Mutations in a nanobody directed at a HigA family antitoxin

The nanobody covered a surface formed by two helical stretches and their adjoining loops on a HigA family addiction module antitoxin from Xanthocytophaga. All structures and binding outcomes below came from computed predictions, with nothing measured.

Target, possibly one domain of the full protein: MEKEHPMHPGILLKKQLQSANIKAKFVAEKIHVSNSQFGDILNGKRRITPKIALLLEKEFGYRAKEWVRLQADYELELERIEMVNGVNESTL

Starting nanobody: EVQLQASGGGLVQAGGSLRLSCAASRSISDFFGMGWYRQAPGKQRELVASILGGGSTRYPDSVKGRFAISRDNAENTVYLQMNSLKPEDTAVYYCNTILRSGDTFWGQGTQVTVSS

Structure prediction before any mutation:
């Protein structure tokens, strides 16, 4: 409630890849997912699953547990926001 | 809040070599990545080498096989070895770092001039 909306970890990954000048399509090919699926991840429309996190770790050295943690934190904060809004509306 | 100091530029004849250094004010072992960029007058800044935290390196075709990025975590320094230099490599060279937050920090440029 005191924080701004949480940022999907895919948006963070997109920022990191852009900063490193790595095109999304090369990553998608390396981790064996479609460009559409990976694009959805980078735009915050699809979750970073533990399988995806492990593939990213293998290719780029960024620890999979950190991706899994960030995804869970995002989902928890999103649910917290929805429960506050839903509680207010349902009690009316 | 990372200070980067790029050095090692200068004037060199075509076919020559230079080694650039980029010293960081703190440990580089936990960064997402580091890179070298260049900007010639009137042109956009372009990547010439990058190294990720896991050691993976990337180069554009224009410098592949001639430039090599490396790092020394004990010295908190990233290097760019530039071989077989061409007049087209003349530019101001910048280093950057990418934190795990995705935030980037840039060093001051160092001028590289390759005479024909």
């Amino acid at each position: 409630m005191e924080k701004e909306h949480p940022m999907h970890p895919g948006i963070l990954l997109k920022k990191q890849l852009q900063s490193a000048n790595i095109k999304a399509k090369f990553v998608a090919e390396k981790i064996h997912v479609s460009n559409s699926q990976f694009g959805d991840i980078l735009n915050g429309k699809r979750r970073i699953t533990p399988k995806i996190a492990l593939l990213l770790e293998k290719e780029f050295g960024y620890r999979a547990k950190e991706w899994v943690r960030l995804q869970a934190d995002y989902e928890l904060e999103l649910e917290r926001i929805e429960m506050v809004n839903g509680v207010n509306e349902s009690t009316l | 809040e990372v200070q980067l100091q790029a050095s090692g530029g200068g004037l060199v004849q075509a076919g020559g070599s230079l080694r650039l250094s980029c010293a960081a004010s703190r440990s580089i072992s936990d960064f997402f990545g580091m890179g070298w960029y260049r900007q010639a007058p009137g042109k956009q800044r372009e990547l010439v080498a990058s190294i990720l935290g896991g050691g993976s390196t990337r180069y554009p075709d224009s410098v592949k096989g001639r430039f090599a990025i490396s790092r020394d975590n004990a010295e908190n320094t990233v290097y760019l070895q530039m071989n077989s230099l061409k007049p087209e490599d003349t530019a101001v060279y910048y280093c950057n770092t990418i934190l795990r937050s995705g935030d980037t920090f840039w060093g001051q440029g160092t001028q590289v001039t390759v005479s024909s």

Residues were numbered sequentially along each chain, without an antibody scheme. Each candidate was built on and compared with the best design so far, called the template.

The first candidate combined L52Y in CDR2 with N96H in CDR3. All told, it was predicted to bind about as well as the starting template, which was kept. Binder L52 had rested against target F60, whereas the tyrosine lay against target I22, and the histidine only grazed target S19. One hydrophobic contact may simply have replaced another.

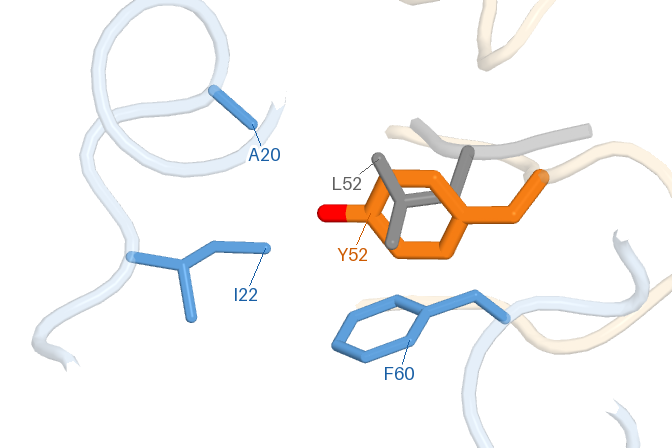
L52Y near target A20, I22 and F60, with the old side chain gray, the new one orange and target residues blue. Here and below, any dashes link polar atoms that lie close in one sampled model; the discussion ignores those that don't recur across predictions.

Introduced together, F32Q in CDR1 and R100Y in CDR3 sharply lowered predicted affinity. In the template, binder F32 packed against target Q16 and Y62. Binder R100 made a backbone hydrogen bond to target Q16 and a salt bridge with E66, but lay near the like-charged R63. The candidate could not be placed reliably, and either mutation might have been responsible.

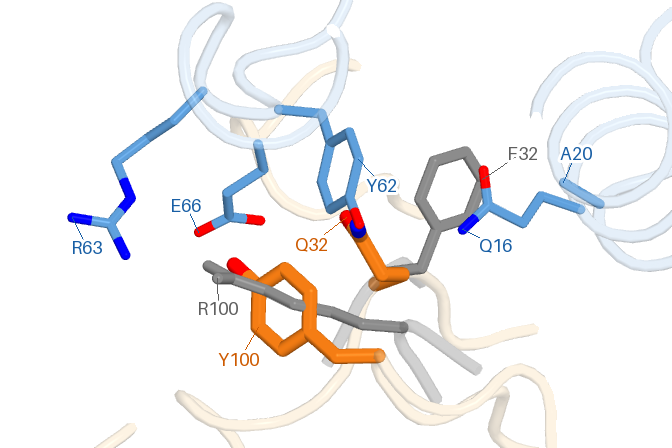
R100Y and F32Q laid onto the template's pose, near target Q16, Y62, R63 and E66.

A binder with F32L and R100Q was a far weaker predicted hit than the template, and its position on the target was uncertain. Leucine kept position 32 hydrophobic but lacked the flat ring, while glutamine lacked the charge for a salt bridge with target E66.

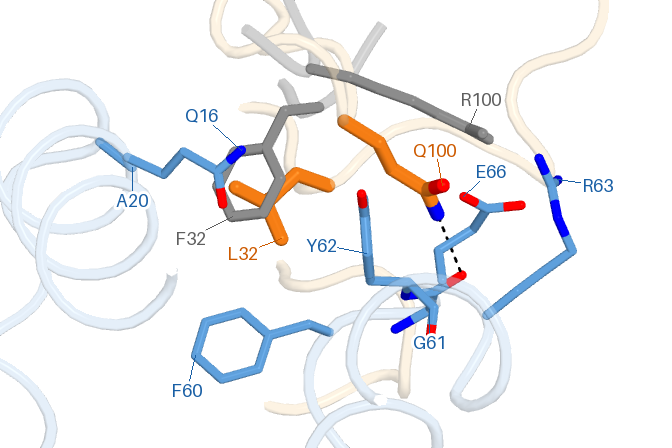
R100Q and F32L near target Q16, Y62, R63 and E66.

Next to the template, the candidate with L52F and the CDR3 mutation S101G was predicted to bind much worse. Binder S101 had only brushed target L12 and K15. A ring might have fitted poorly where leucine met target F60, or glycine might have loosened CDR3, but no dependable model of the complex emerged.

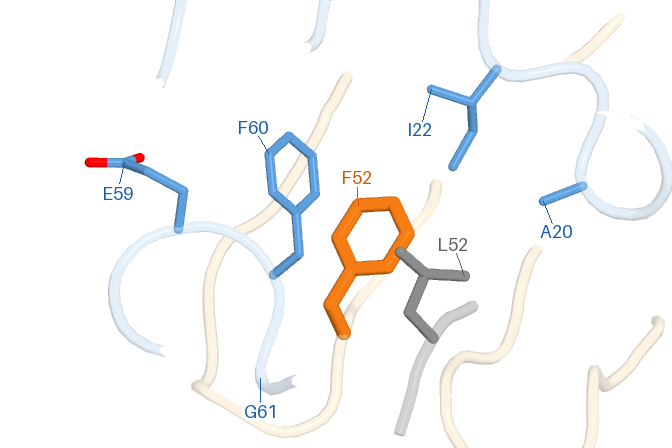
L52F near target I22, E59 and F60.

Pairing L52F with L99F in CDR3 gave a candidate expected to bind more weakly. Binder L99 had made only marginal contact with target Q16, and the new binding mode was unresolved. The recurrence of L52F cast suspicion on it, although bulk alone was a poor explanation, since the larger tyrosine had been tolerated.

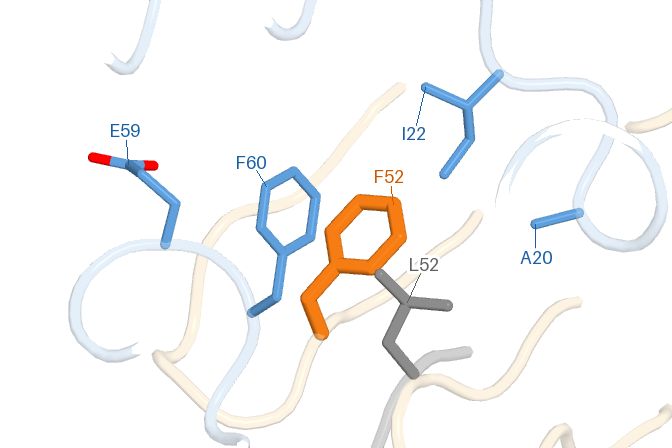
L52F near target A20, I22 and F60.

With S50A in CDR2 and I98F in CDR3, predicted affinity fell steeply. Binder S50 had just reached target A20, while I98 packed against S19 and A20. Those small residues plausibly let the target helix come too close to leave room for a ring, though the model was too uncertain to show a clash.

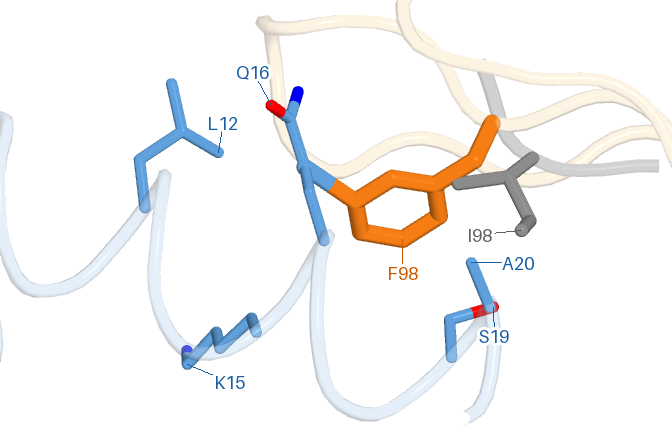
I98F near target Q16, S19 and A20.

A binder carrying I98S and L99V was a much weaker predicted hit, with no well-defined placement. Serine removed most of the hydrocarbon that had covered target S19 and A20. This seemed a likelier cost than shortening the peripheral binder L99.

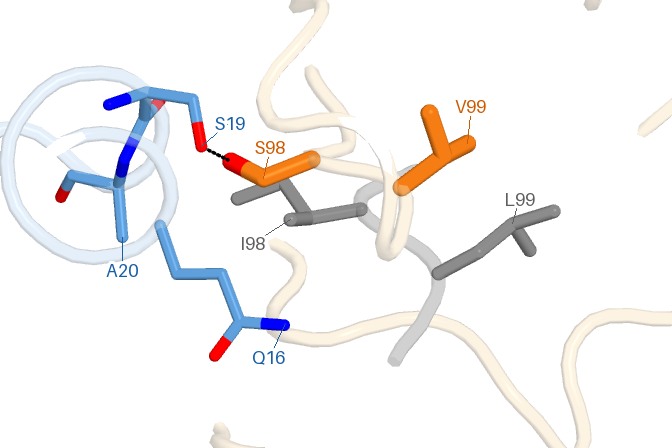
I98S and L99V near target Q16, S19 and A20.

Compared with the template, the L52F and I98S candidate was predicted to bind far worse. It altered the side chains facing both target F60 and the S19–A20 patch, and could not be positioned with confidence. Both mutations had appeared in other unfavorable pairs, so their effects remained entangled.

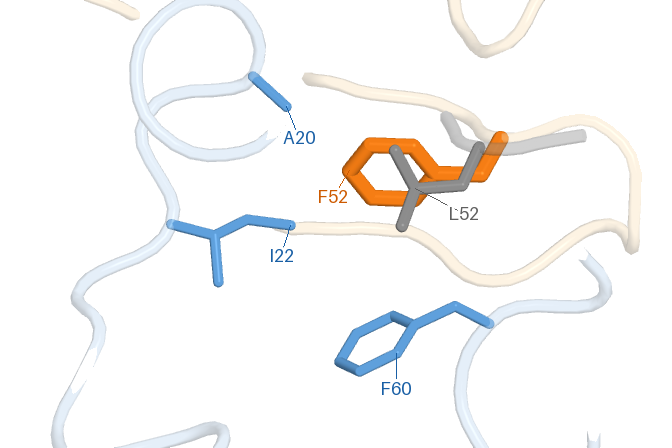
L52F laid onto the template's pose, near target A20, I22 and F60.

The candidate with I98V and R100F was predicted to bind more strongly, and became the template. Valine preserved the packing on target S19 and A20. Binder F100 retained the backbone hydrogen bond to target Q16 and packed against Y62, W67 and L70, while binder F32 gained contact with target A20. Nonpolar packing and relief from repulsion by target R63 probably outweighed the lost salt bridge, although the valine may also have contributed.

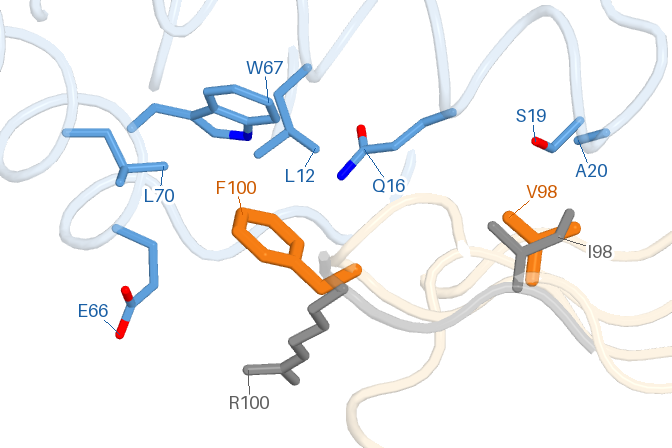
R100F and I98V near target Q16, S19, A20, W67 and L70.

Introduced into this template, G33S in CDR1 and L52S improved predicted affinity, and both were carried forward. Binder L52 had by then packed against target I22 and F60. The serine kept the F60 contact and hydrogen-bonded to the backbone of target E59. Binder S56 also bonded to E59, binder F100 reached target G61, and binder S33 lightly touched target A20. A small polar residue at 52 may have let CDR2 settle against the end of the target helix.

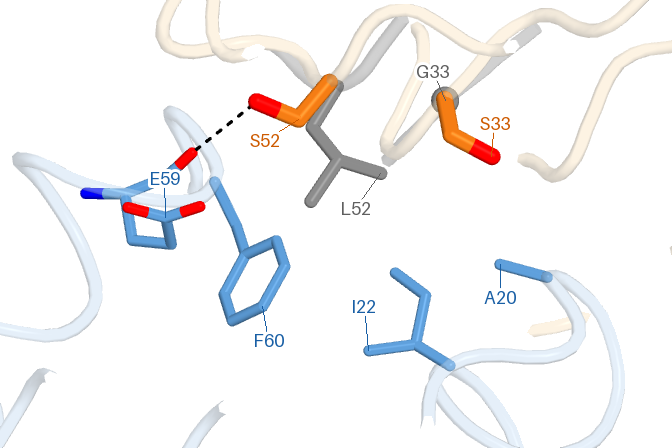
L52S and G33S near target A20, I22, E59 and F60.

A binder with F31L in CDR1 and G54H in CDR2 was a far weaker predicted hit than the new template. Binder G54 had been linked backbone to backbone with target E59, whereas histidine bonded to and packed against target G61. Binder S52 and S56 lost their bonds to E59, and position 31 lost its slight contact with target F60. Binder F32 moved from target F60 to Y62, and F100 gained target E66 and W67, suggesting a shifted interface whose new contacts did not compensate.

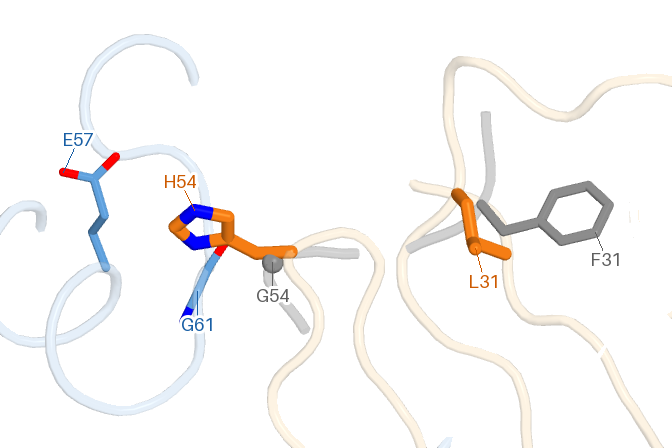
G54H and F31L near target E57 and G61, with the old binder laid onto the new pose.

Next to the template, the candidate with the reversion S33G and the CDR2 mutation R58K was predicted to bind much worse. Binder R58 had packed against target I22, but lysine found no lasting partner, so positive charge alone appeared insufficient. The light touch of binder S33 on target A20 also disappeared, as did the packing of binder F100 on target G61.

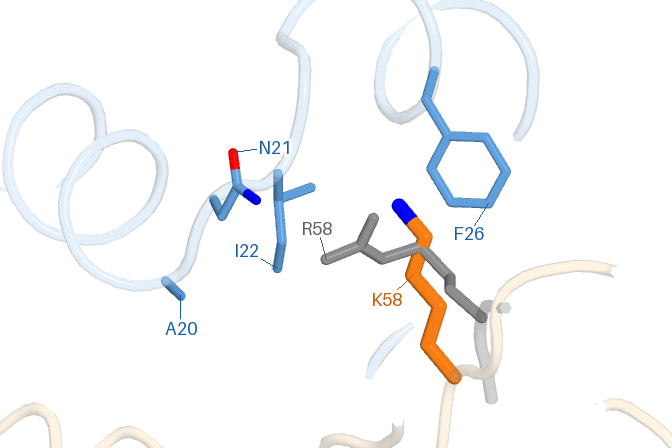
R58K near target A20, N21 and I22.

Combining I28L in CDR1 with T104A in CDR3 gave a candidate predicted to bind more strongly, and it became the template. Binder position 28 made no sustained contact before or after, and alanine gave up the threonine's glancing contact with target S19. The contacts did not explain the gain.

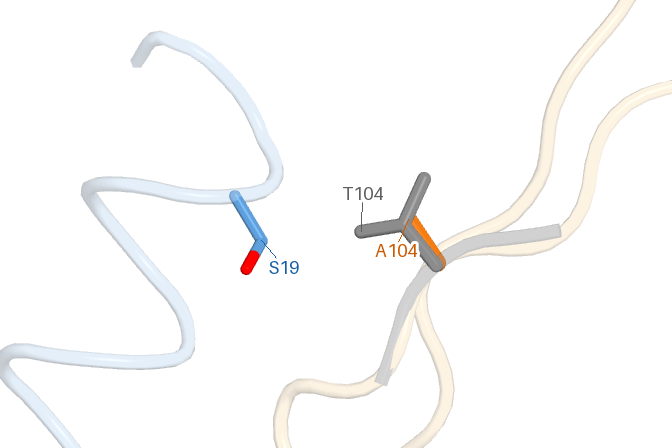
T104A near target S19.

With F32I and the CDR2 mutation S56A, predicted affinity dropped markedly. Binder F32 had by then been nestled among target Q16, L17, A20 and F60, a site that isoleucine would probably fill less well. Alanine removed the hydroxyl available to target E59. No reliable arrangement of the complex was obtained.

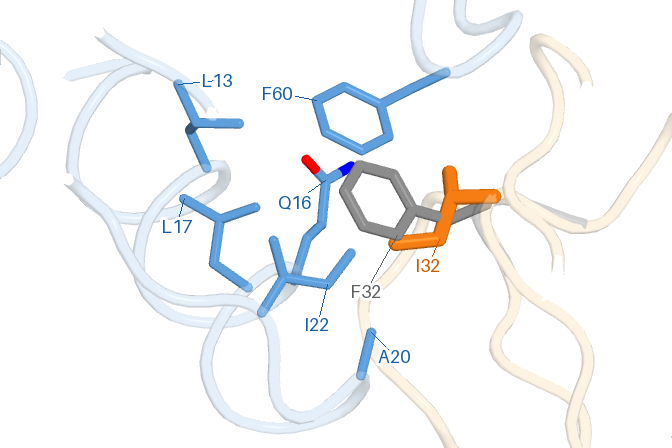
F32I laid onto the template's pose, near target Q16, L17, A20 and F60.

A binder with F31I and G54W was a much weaker predicted hit. Tryptophan bonded to the backbone of target G61 and spread over G61, Y62 and R63, while isoleucine made no persistent contact. Binder Y37 gained a bond to the backbone of target A20, and F100 reached target L70. However, binder G54's link to target E59 was gone, S52 lost target E59 and F60, and F32 lost target A20. As with histidine, a large residue at 54 seemed to displace CDR2.

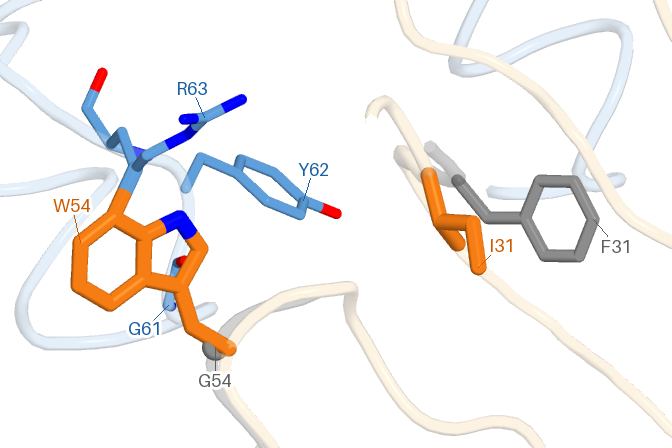
G54W and F31I near target G61, Y62 and R63, with the old binder laid onto the new pose.

Relative to the template, the candidate with G55R in CDR2 and F100Y was predicted to bind worse. Binder position 55 stayed clear of the target. Tyrosine kept the phenylalanine's contacts and added hydrogen bonds to the backbone of target F60 and Y62, and binder F32 reached target I22. Binder G53 and G54 now bonded to the backbone of target F60, and G54 released E59. This slip in register may have cost more than the new bonds supplied.

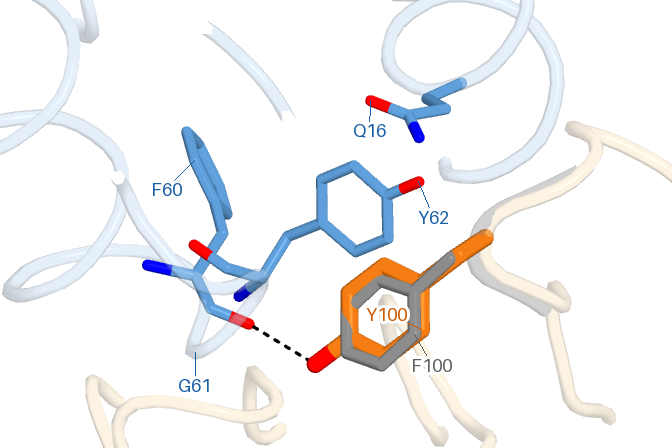
F100Y near target Q16, F60, G61 and Y62.

All told, the candidate with G53M in CDR2 and F100M was expected to bind far more weakly. Binder M53 only skimmed target F60 through R63. Binder M100 kept target Q16 and Y62 but no longer packed on G61, and binder G54 and S56 both lost their bonds to target E59. Crowding in CDR2 and loss of the flat ring were both plausible causes.

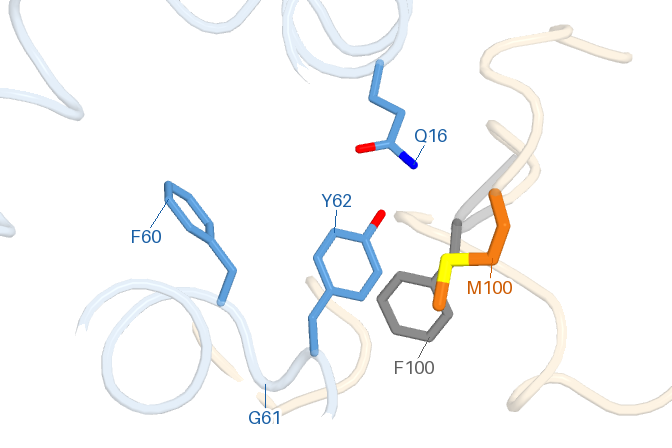
F100M near target Q16, G61 and Y62.

Introduced together, F100E and S101G severely compromised predicted affinity. Glutamate kept the backbone bond to target Q16 and formed a salt bridge with R63, but gave up the packing on G61 and Y62. Binder position 101 still grazed target L12 and K15, while binder G54 lost its bond to target E59. An ion pair appeared to be a poor substitute for the ring.

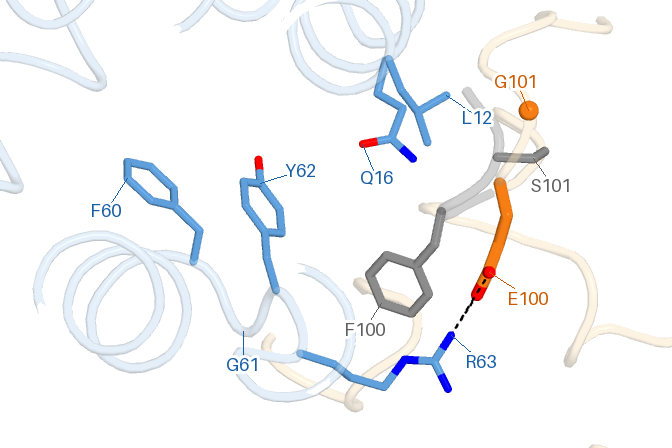
F100E and S101G near target Q16, G61, Y62 and R63.

A binder with G54V and L99A was a weaker predicted hit than the template. Valine packed against target E59 and F60 in place of glycine's backbone bond, and binder S56 lost its bond to E59. Binder F32 gained target I22, and position 99 still only brushed target Q16. Even a modest branched side chain at 54 seemed to disturb the loop.

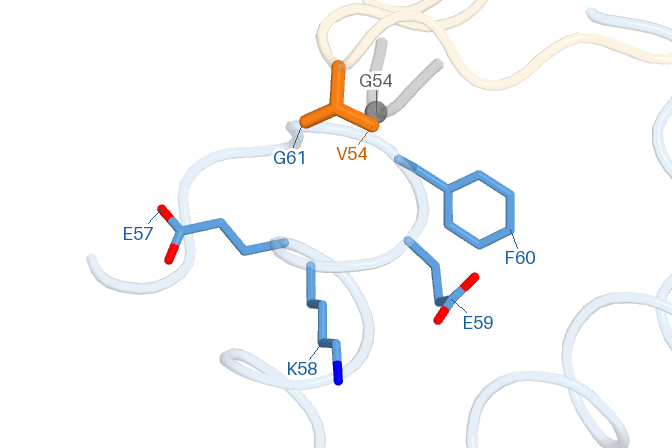
G54V near target E59, F60 and G61.

The best design carried I28L, G33S, L52S, I98V, R100F and T104A. It was predicted to bind far better than the starting nanobody, with a confidently modelled interface.

Final nanobody: EVQLQASGGGLVQAGGSLRLSCAASRSLSDFFSMGWYRQAPGKQRELVASISGGGSTRYPDSVKGRFAISRDNAENTVYLQMNSLKPEDTAVYYCNTVLFSGDAFWGQGTQVTVSS

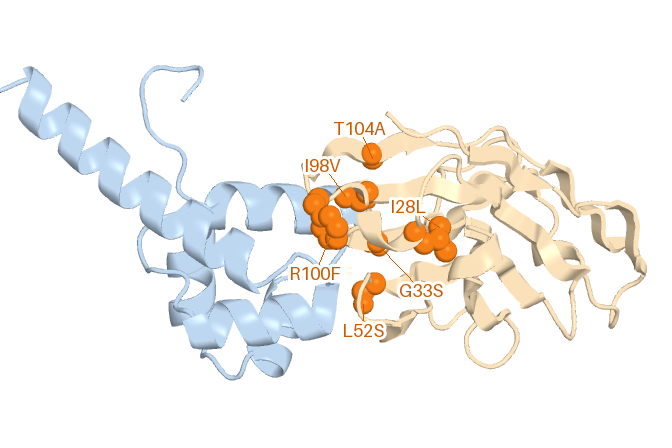
The final complex, with the target pale blue, the binder pale orange and the side chains that differ from the start as orange spheres.

The predictions favored an interface built around aromatic rings, with binder F32 against target Q16, L17, A20 and F60, and binder F100 against target G61 and Y62, its backbone bonded to Q16. A compact hydrophobic residue such as binder V98 suited target S19 and A20. In CDR2, small residues were preferred, with binder S52, G54 and S56 hydrogen-bonding to target E59. Around this core, binder R58 bonded to the backbone of target N21, the backbone of binder G102 bonded to target S19, and binder D103 formed a salt bridge with target K15.

Because mutations came in pairs, the preference at each position remained an inference. On that basis, the predictions argued against replacing binder F32 or R58, adding side chains at 53 or 54, placing phenylalanine at 52 or 98 or serine at 98, and exchanging F100 for a flexible or charged residue. New contacts elsewhere did not rescue any candidate that lost CDR2 hydrogen bonds to target E59.